# Mutating a minibinder against dihydroneopterin aldolase

The target is dihydroneopterin aldolase from Synergistota.

Target sequence: MLYTLVVEGMRFHAFHGSLEVERELGQVLDISINFSYRAEPGEEDLPEKTFPYQKAYEIVQSIVMNTKFRTAEALALAISRQLLKGCPTGEFVQTTIKRGQLYVPGVLDHVGVTVEVCREDLED

Starting binder: GEEEKERIRRQMERIRENIERLRRKQEEILREDPDGEEAQLKLRMIEFNIEFLREDLKRLEWLLQQ

Computed backbone of the complex, before any changes:
Amino acid sequence: MLYTLVVEGMRFHAFHGSLEVERELGQVLDISINFSYRAEPGEEDLPEKTFPYQKAYEIVQSIVMNTKFRTAEALALAISRQLLKGCPTGEFVQTTIKRGQLYVPGVLDHVGVTVEVCREDLED
Amino acid sequence: GEEEKERIRRQMERIRENIERLRRKQEEILREDPDGEEAQLKLRMIEFNIEFLREDLKRLEWLLQQ
Repeated sequence: MLYTLVVEGMRFHAFHGSLEVERELGQVLDISINFSYRAEPGEEDLPEKTFPYQKAYEIVQSIVMNTKFRTAEALALAISRQLLKGCPTGEFVQTTIKRGQLYVPGVLDHVGVTVEVCREDLED
Repeated sequence: GEEEKERIRRQMERIRENIERLRRKQEEILREDPDGEEAQLKLRMIEFNIEFLREDLKRLEWLLQQ
């Protein structure tokens, strides 16, 4: 069976961004993941055969707080790769990063990027 | 457990340090030249960041008391 762990709305103050002010002052990033993993039939009620959200959160937090990327794409890719490395039964992950501090003359709620990474993509 | 509480304490320390750094930057801007567009953008960003960090700190303080 293929299951998807959903963790939405993980928010962090961190120093990612292409603008100097973003790297100097930091910004709040909203990060969500959909992480797909496989477990055998009959294992669904075994906690050790699931991917716990606490571990997923710790991996995301570690990448966000210990790296400094100029683009949300690079950050989302780094998070996605580490999530897959942290769970051998993981098959793919969709990572979304959203931000609300926008520098355009217009009205919108947020801008974001989504990356999709499968296990085969780890080999580069 | 005690390892989880220690992680929370370290996270709280980093947040306090970050708030203090942002407050010092805020004071510097206010003291030197607060009126320009770039200064006002920085002041707004600092205020928003501090507000978020203070809320995050309150949540972590609550978790330590459980």

Every structure and binding effect described here is predicted by computation, not measured.

## The two helices and the surface around target H13

What does I29->V, in the binder's first helix, do to the starting design? Predicted binding is unchanged. Neither isoleucine nor the smaller valine holds a steady contact with the target, and although binder K42 picks up packing against target V21, no benefit follows. The starting design remains the template, the best design so far and the one on which each variant is built.

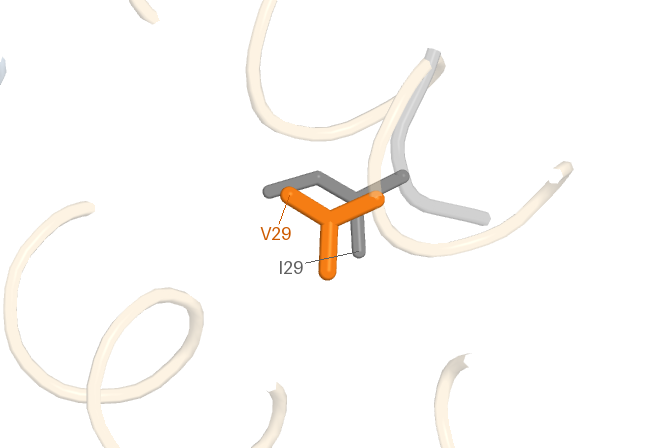
I29->V, with no target residue near enough to draw; in the close-ups the old side chain is gray, the new one orange and target residues blue. Each close-up shows one of several predicted models, with close polar atoms joined by dashes; the text counts only contacts that most of the models share.

How does N18->T, also in helix 1, compare? The calculation is indifferent to it. Asparagine hydrogen-bonds to target H13, whereas the shorter threonine only grazes H13 and F15. That hydrogen bond therefore appears dispensable.

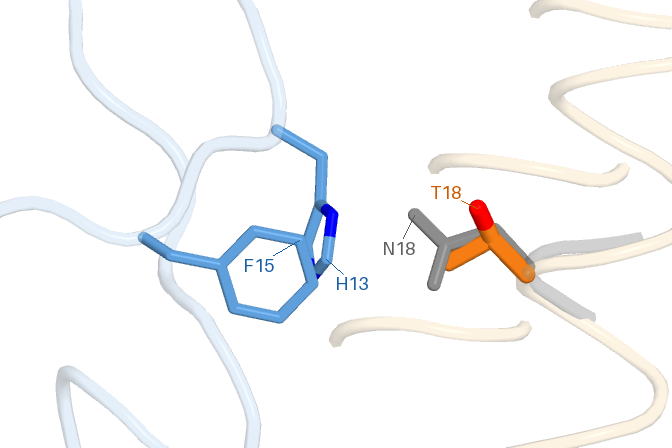
N18->T beside target H13 and F15.

What follows from F52->I in helix 2? It is strongly disfavored by the calculation. The phenylalanine ring lies against target R11, F12, H13 and V28, and with isoleucine the binder cannot be placed on the target with any confidence. Both side chains are hydrophobic, so the likely difference is shape: a shorter, branched chain cannot cover the surface that a flat ring does.

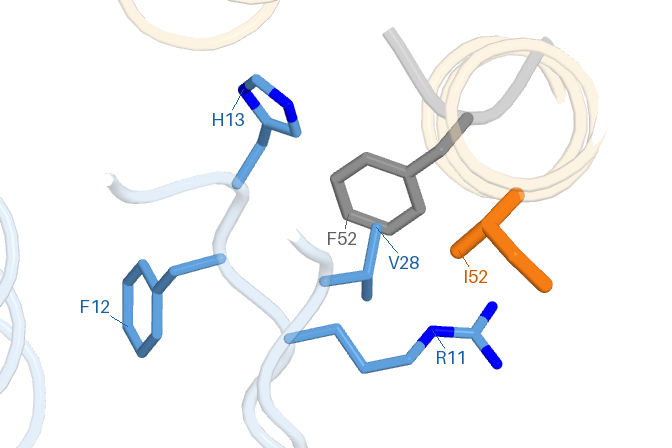
F52->I with target R11, F12, H13 and V28.

Does L41->R, near the start of helix 2, make a difference? It leaves predicted binding about where it was. Leucine rests against target Y103, and so does arginine. The long hydrocarbon stem of arginine can plausibly stand in for leucine while its charged tip stays in water.

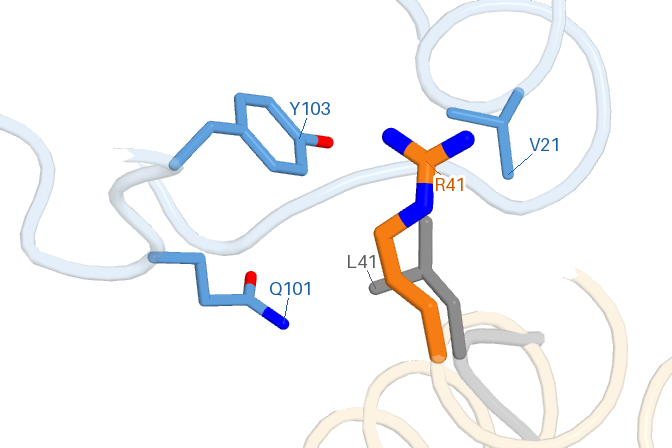
L41->R near target V21, Q101 and Y103.

And if binder position 18 takes a ring, with N18->H? Predicted binding is greatly reduced. The hydrogen bond to target H13 gives way to packing against F15. Since threonine gives up the same bond at no cost, its loss is an unlikely cause. More probably, the bulkier ring fits poorly here and disturbs how the helix sits.

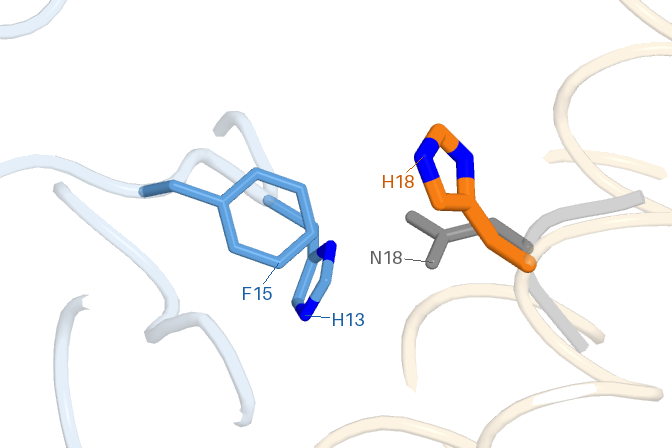
N18->H beside target H13 and F15.

## Along the helices, from target E58 to Y103

What is the effect of R7->K, early in helix 1? The calculation shows no preference. Both side chains are long and positively charged, and neither keeps a steady hold on the target. Binder K42 again gains packing against target V21, again without a change in outcome.

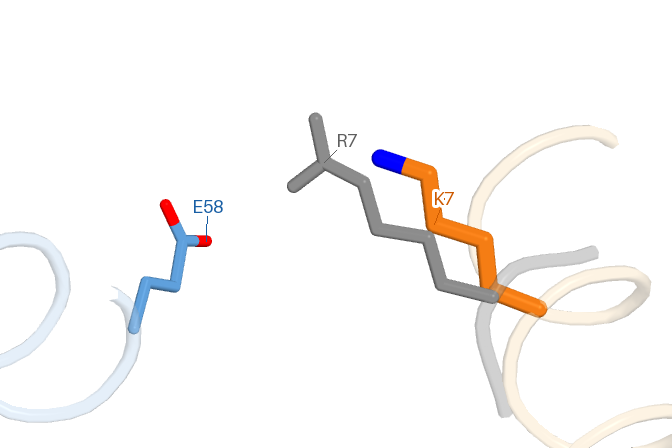
R7->K with target E58.

How does R21->Y, further along helix 1, fare? It is favored by the calculation, and this variant becomes the template. Arginine packs against target F15 and hydrogen-bonds to the backbone of E24; tyrosine keeps the backbone bond but not the F15 contact. Elsewhere, binder R14 settles against target M65 and binder K25 against target L25. The stiffer tyrosine may hold the same bond with less loss of freedom and seat the helix better, though that is an inference.

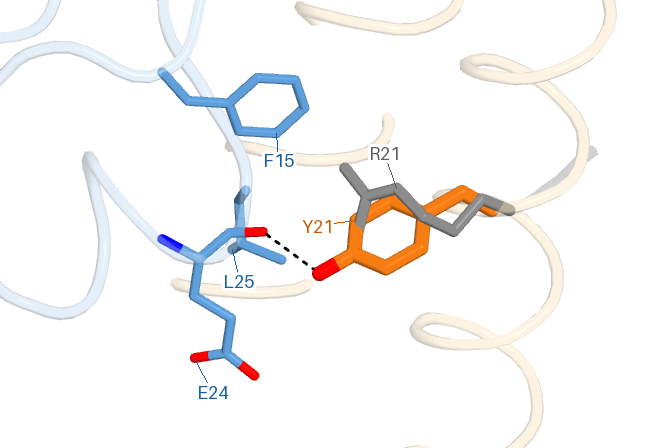
R21->Y with target F15, E24 and L25.

With Y21 in place, what does F48->K do in helix 2? Predicted binding holds level. Phenylalanine packs against target V28 and Q101, while lysine merely brushes Q101. Binder M45 gains a contact with Q101, which may compensate, or the ring at position 48 may simply contribute little.

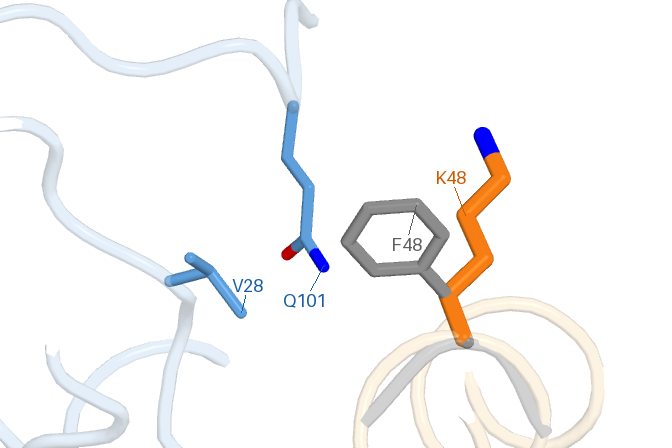
F48->K with target V28 and Q101.

What happens with F52->H, one turn further on? The calculation strongly disfavors it. Of phenylalanine's contacts with target R11, F12, H13 and V28, histidine retains only V28. Binder R14 also leaves target M65, and new hydrogen bonds, from binder Q11 to target Y57 and from binder N18 to target H13, do not make up the deficit. Taken with isoleucine, this smaller, more polar ring suggests that the position needs a side chain that is broad, flat and nonpolar all at once.

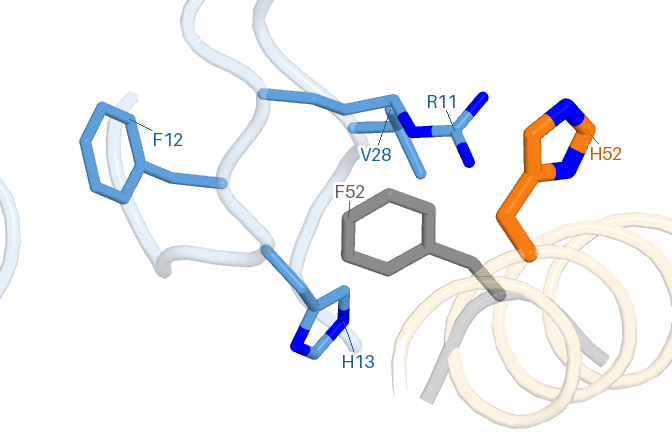
F52->H with target R11, F12, H13 and V28.

Does shortening a helix 2 side chain with L41->V matter? There is no real change in predicted binding. Leucine packs against target Y103, which valine hardly reaches. As arginine is also tolerated here, the Y103 contact looks peripheral.

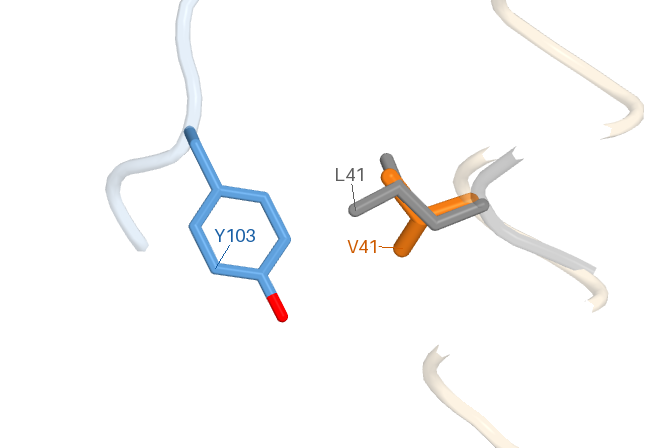
L41->V beside target Y103.

## Around target E24 and L25, and the helix bearing Q61 and M65

What comes of M45->Y in helix 2? Predicted binding is reduced. Methionine lies against target V21, L25 and Y103. Tyrosine keeps V21, leaves L25 and Y103, and instead packs against Q101 and hydrogen-bonds to the backbone of G26.

The neighbors shift as well. Binder Y21 trades its bond to the backbone of target E24 for a side-chain bond and packing, binder K42 loses its salt bridge to E24, and binder N49 gains a hydrogen bond to target Q101. Flexible methionine probably molds to this hydrophobic patch, while a rigid ring forces a rearrangement that its new bonds cannot repay.

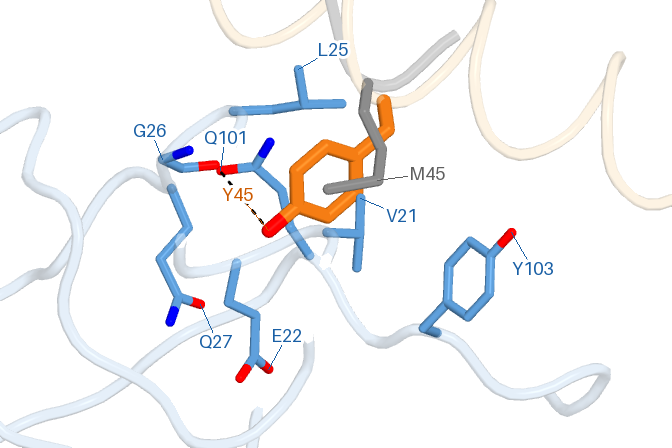
M45->Y among target V21, L25, G26, Q101 and Y103.

How does the charge reversal K25->E in helix 1 turn out? This mutation is disfavored by the calculation. Lysine forms a salt bridge with target E24 and packs against target L25, and glutamate preserves only the packing. Replacing an attractive pair with neighboring negative charges is the likely cost.

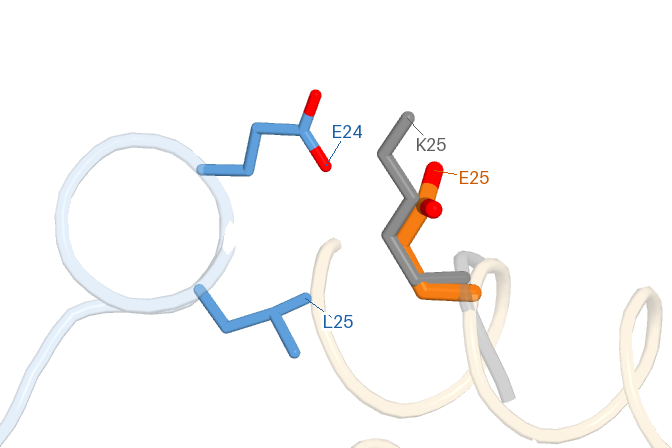
K25->E with target E24 and L25.

What does Q11->D, earlier in the same helix, bring? Predicted binding is improved, so D11 joins Y21 in the template. Glutamine, which hydrogen-bonded to target Q61 in the starting design, makes only faint contact with it once Y21 is present. Aspartate forms a hydrogen bond to Q61, while binder F48 loses its packing against target Q101. A short, less mobile carboxylate is a good acceptor for a glutamine amide, which may account for the gain.

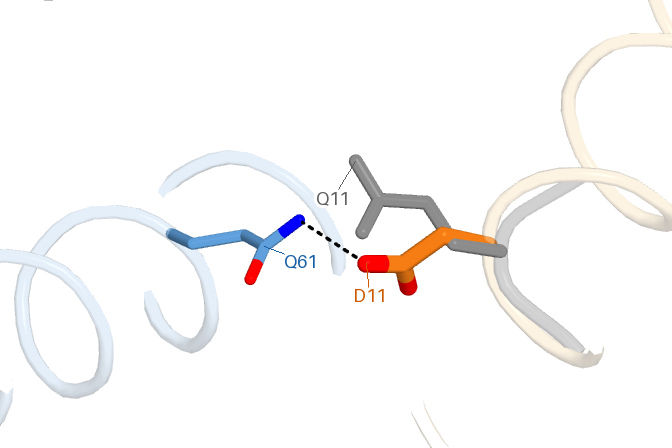
Q11->D beside target Q61.

On this template, how is R14->F in helix 1 judged? It reduces predicted binding. Arginine and phenylalanine both pack against target M65, so the contacts do not explain the difference. A greasier side chain is not automatically a better partner for methionine.

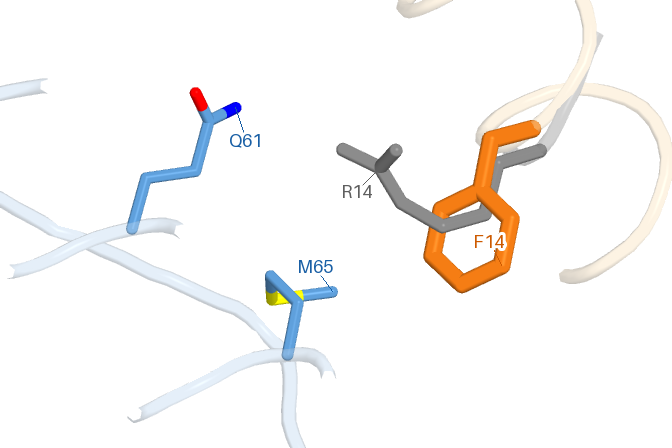
R14->F with target Q61 and M65.

## The target's L25–V28 stretch and the binder's periphery

What is the result of N49->T in helix 2? Predicted binding falls sharply. Asparagine packs against target H13 and hydrogen-bonds to the backbone of L25 and G26. Threonine keeps the packing but neither bond. Binder M45 also loses contact with target L25, while binder N18 gains packing against H13. The asparagine amide can both donate and accept hydrogen bonds, and threonine's shorter hydroxyl probably cannot reach the same backbone groups.

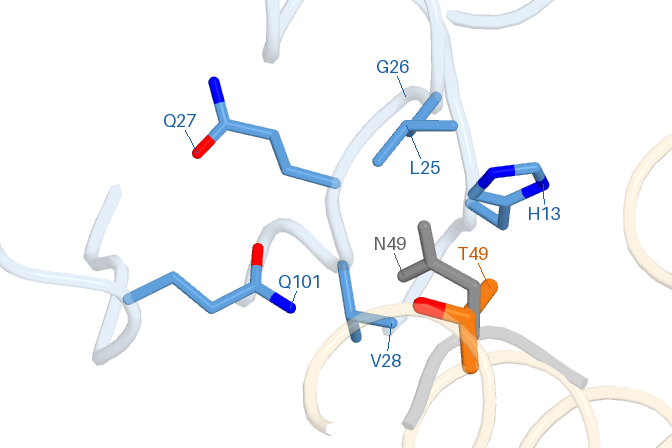
N49->T among target H13, L25, G26, Q27, V28 and Q101.

Does A39->G, early in helix 2, register? The calculation treats it as neutral. Neither residue has a lasting contact with the target. Glycine generally makes a helix less stable than alanine does, but no such penalty shows in this outcome.

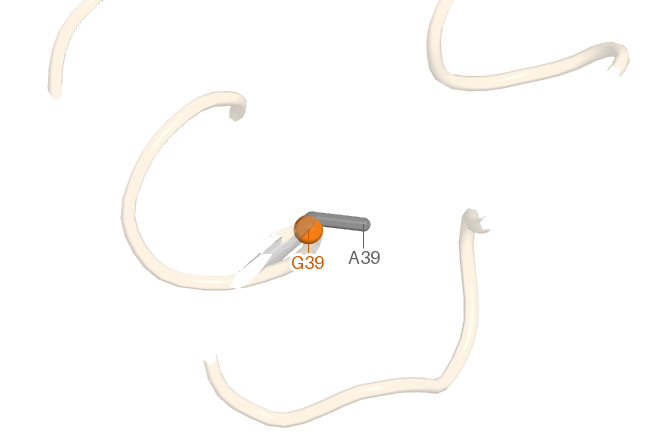
A39->G, with no target residue close enough to be drawn.

What about the charge reversal E6->R in helix 1? Predicted binding stays much the same. Neither side chain engages the target steadily, which is probably why charge matters less here than at binder position 25. Binder Y21 gains packing against target F15, and binder M45 against target Y103, without any evident benefit.

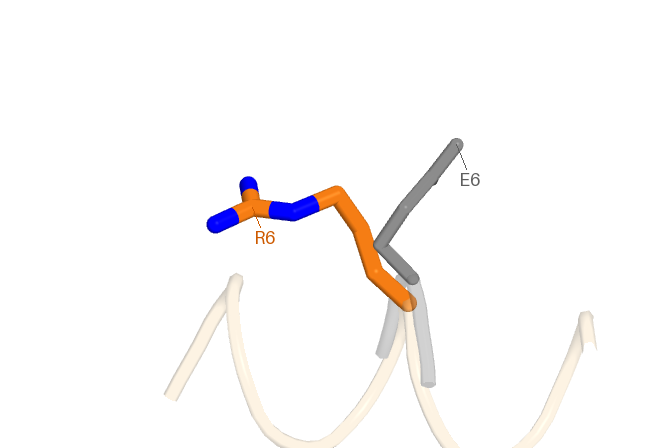
E6->R, with no target residue within drawing range.

How does F48->K behave now that the template carries D11? Once more, predicted binding is unchanged. Here phenylalanine packs only against target V28, and lysine gives that up for a glancing contact with Q101. The same result on both templates suggests that the ring at binder position 48 is optional.

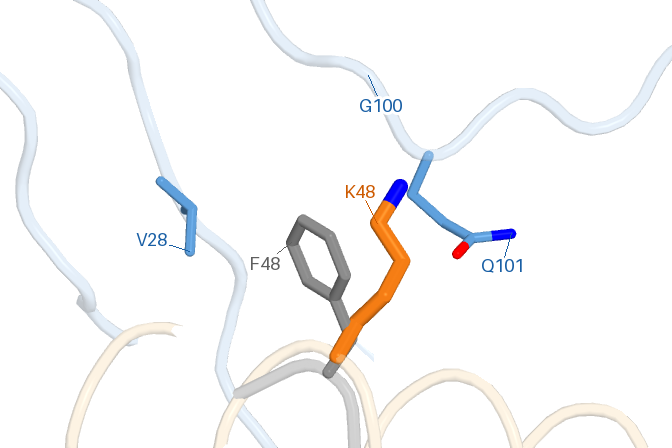
F48->K near target V28, G100 and Q101.

## What the target asks of a binder

The best design carries R21->Y and Q11->D. Its predicted binding is greatly improved over the starting design, and its interface is modelled with confidence.

Final binder: GEEEKERIRRDMERIRENIEYLRRKQEEILREDPDGEEAQLKLRMIEFNIEFLREDLKRLEWLLQQ

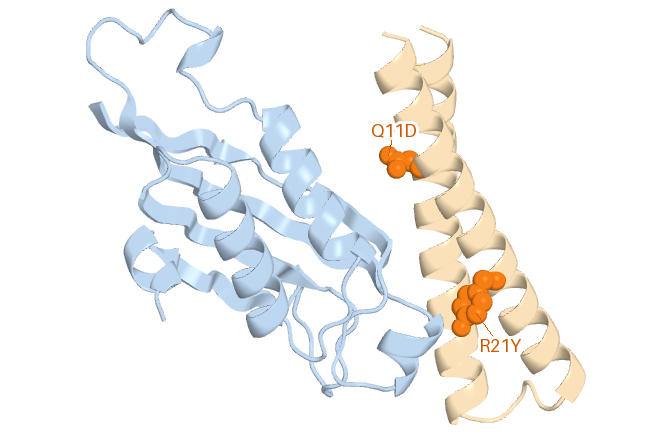
The final complex, with the target pale blue, the binder pale orange and the side chains that differ from the start as orange spheres.

The predictions place the core of the interface on the binder's second helix. They favor a broad, nonpolar ring at F52 to cover target R11, F12, H13 and V28, and an amide at N49 to bond with the backbone of target L25 and G26. At M45 they favor a flexible hydrophobic chain against target V21 and L25. Binder L22 and I46 also pack against target L25, L53 against target H13, and K42 forms a salt bridge with target E24, but these positions are untested.

On helix 1, the calculation favors aspartate at position 11 facing target Q61, tyrosine at 21 bonding to the backbone of target E24, and a positive charge at 25 to pair with the E24 side chain. It prefers arginine to phenylalanine at 14, and a small side chain at 18.

The changes it disfavors most are isoleucine or histidine at binder position 52, threonine at 49 and histidine at 18, followed by tyrosine at 45, glutamate at 25 and phenylalanine at 14. Binder positions 6, 7, 29, 39, 41 and 48 accept the mutations tried with no predicted gain or loss.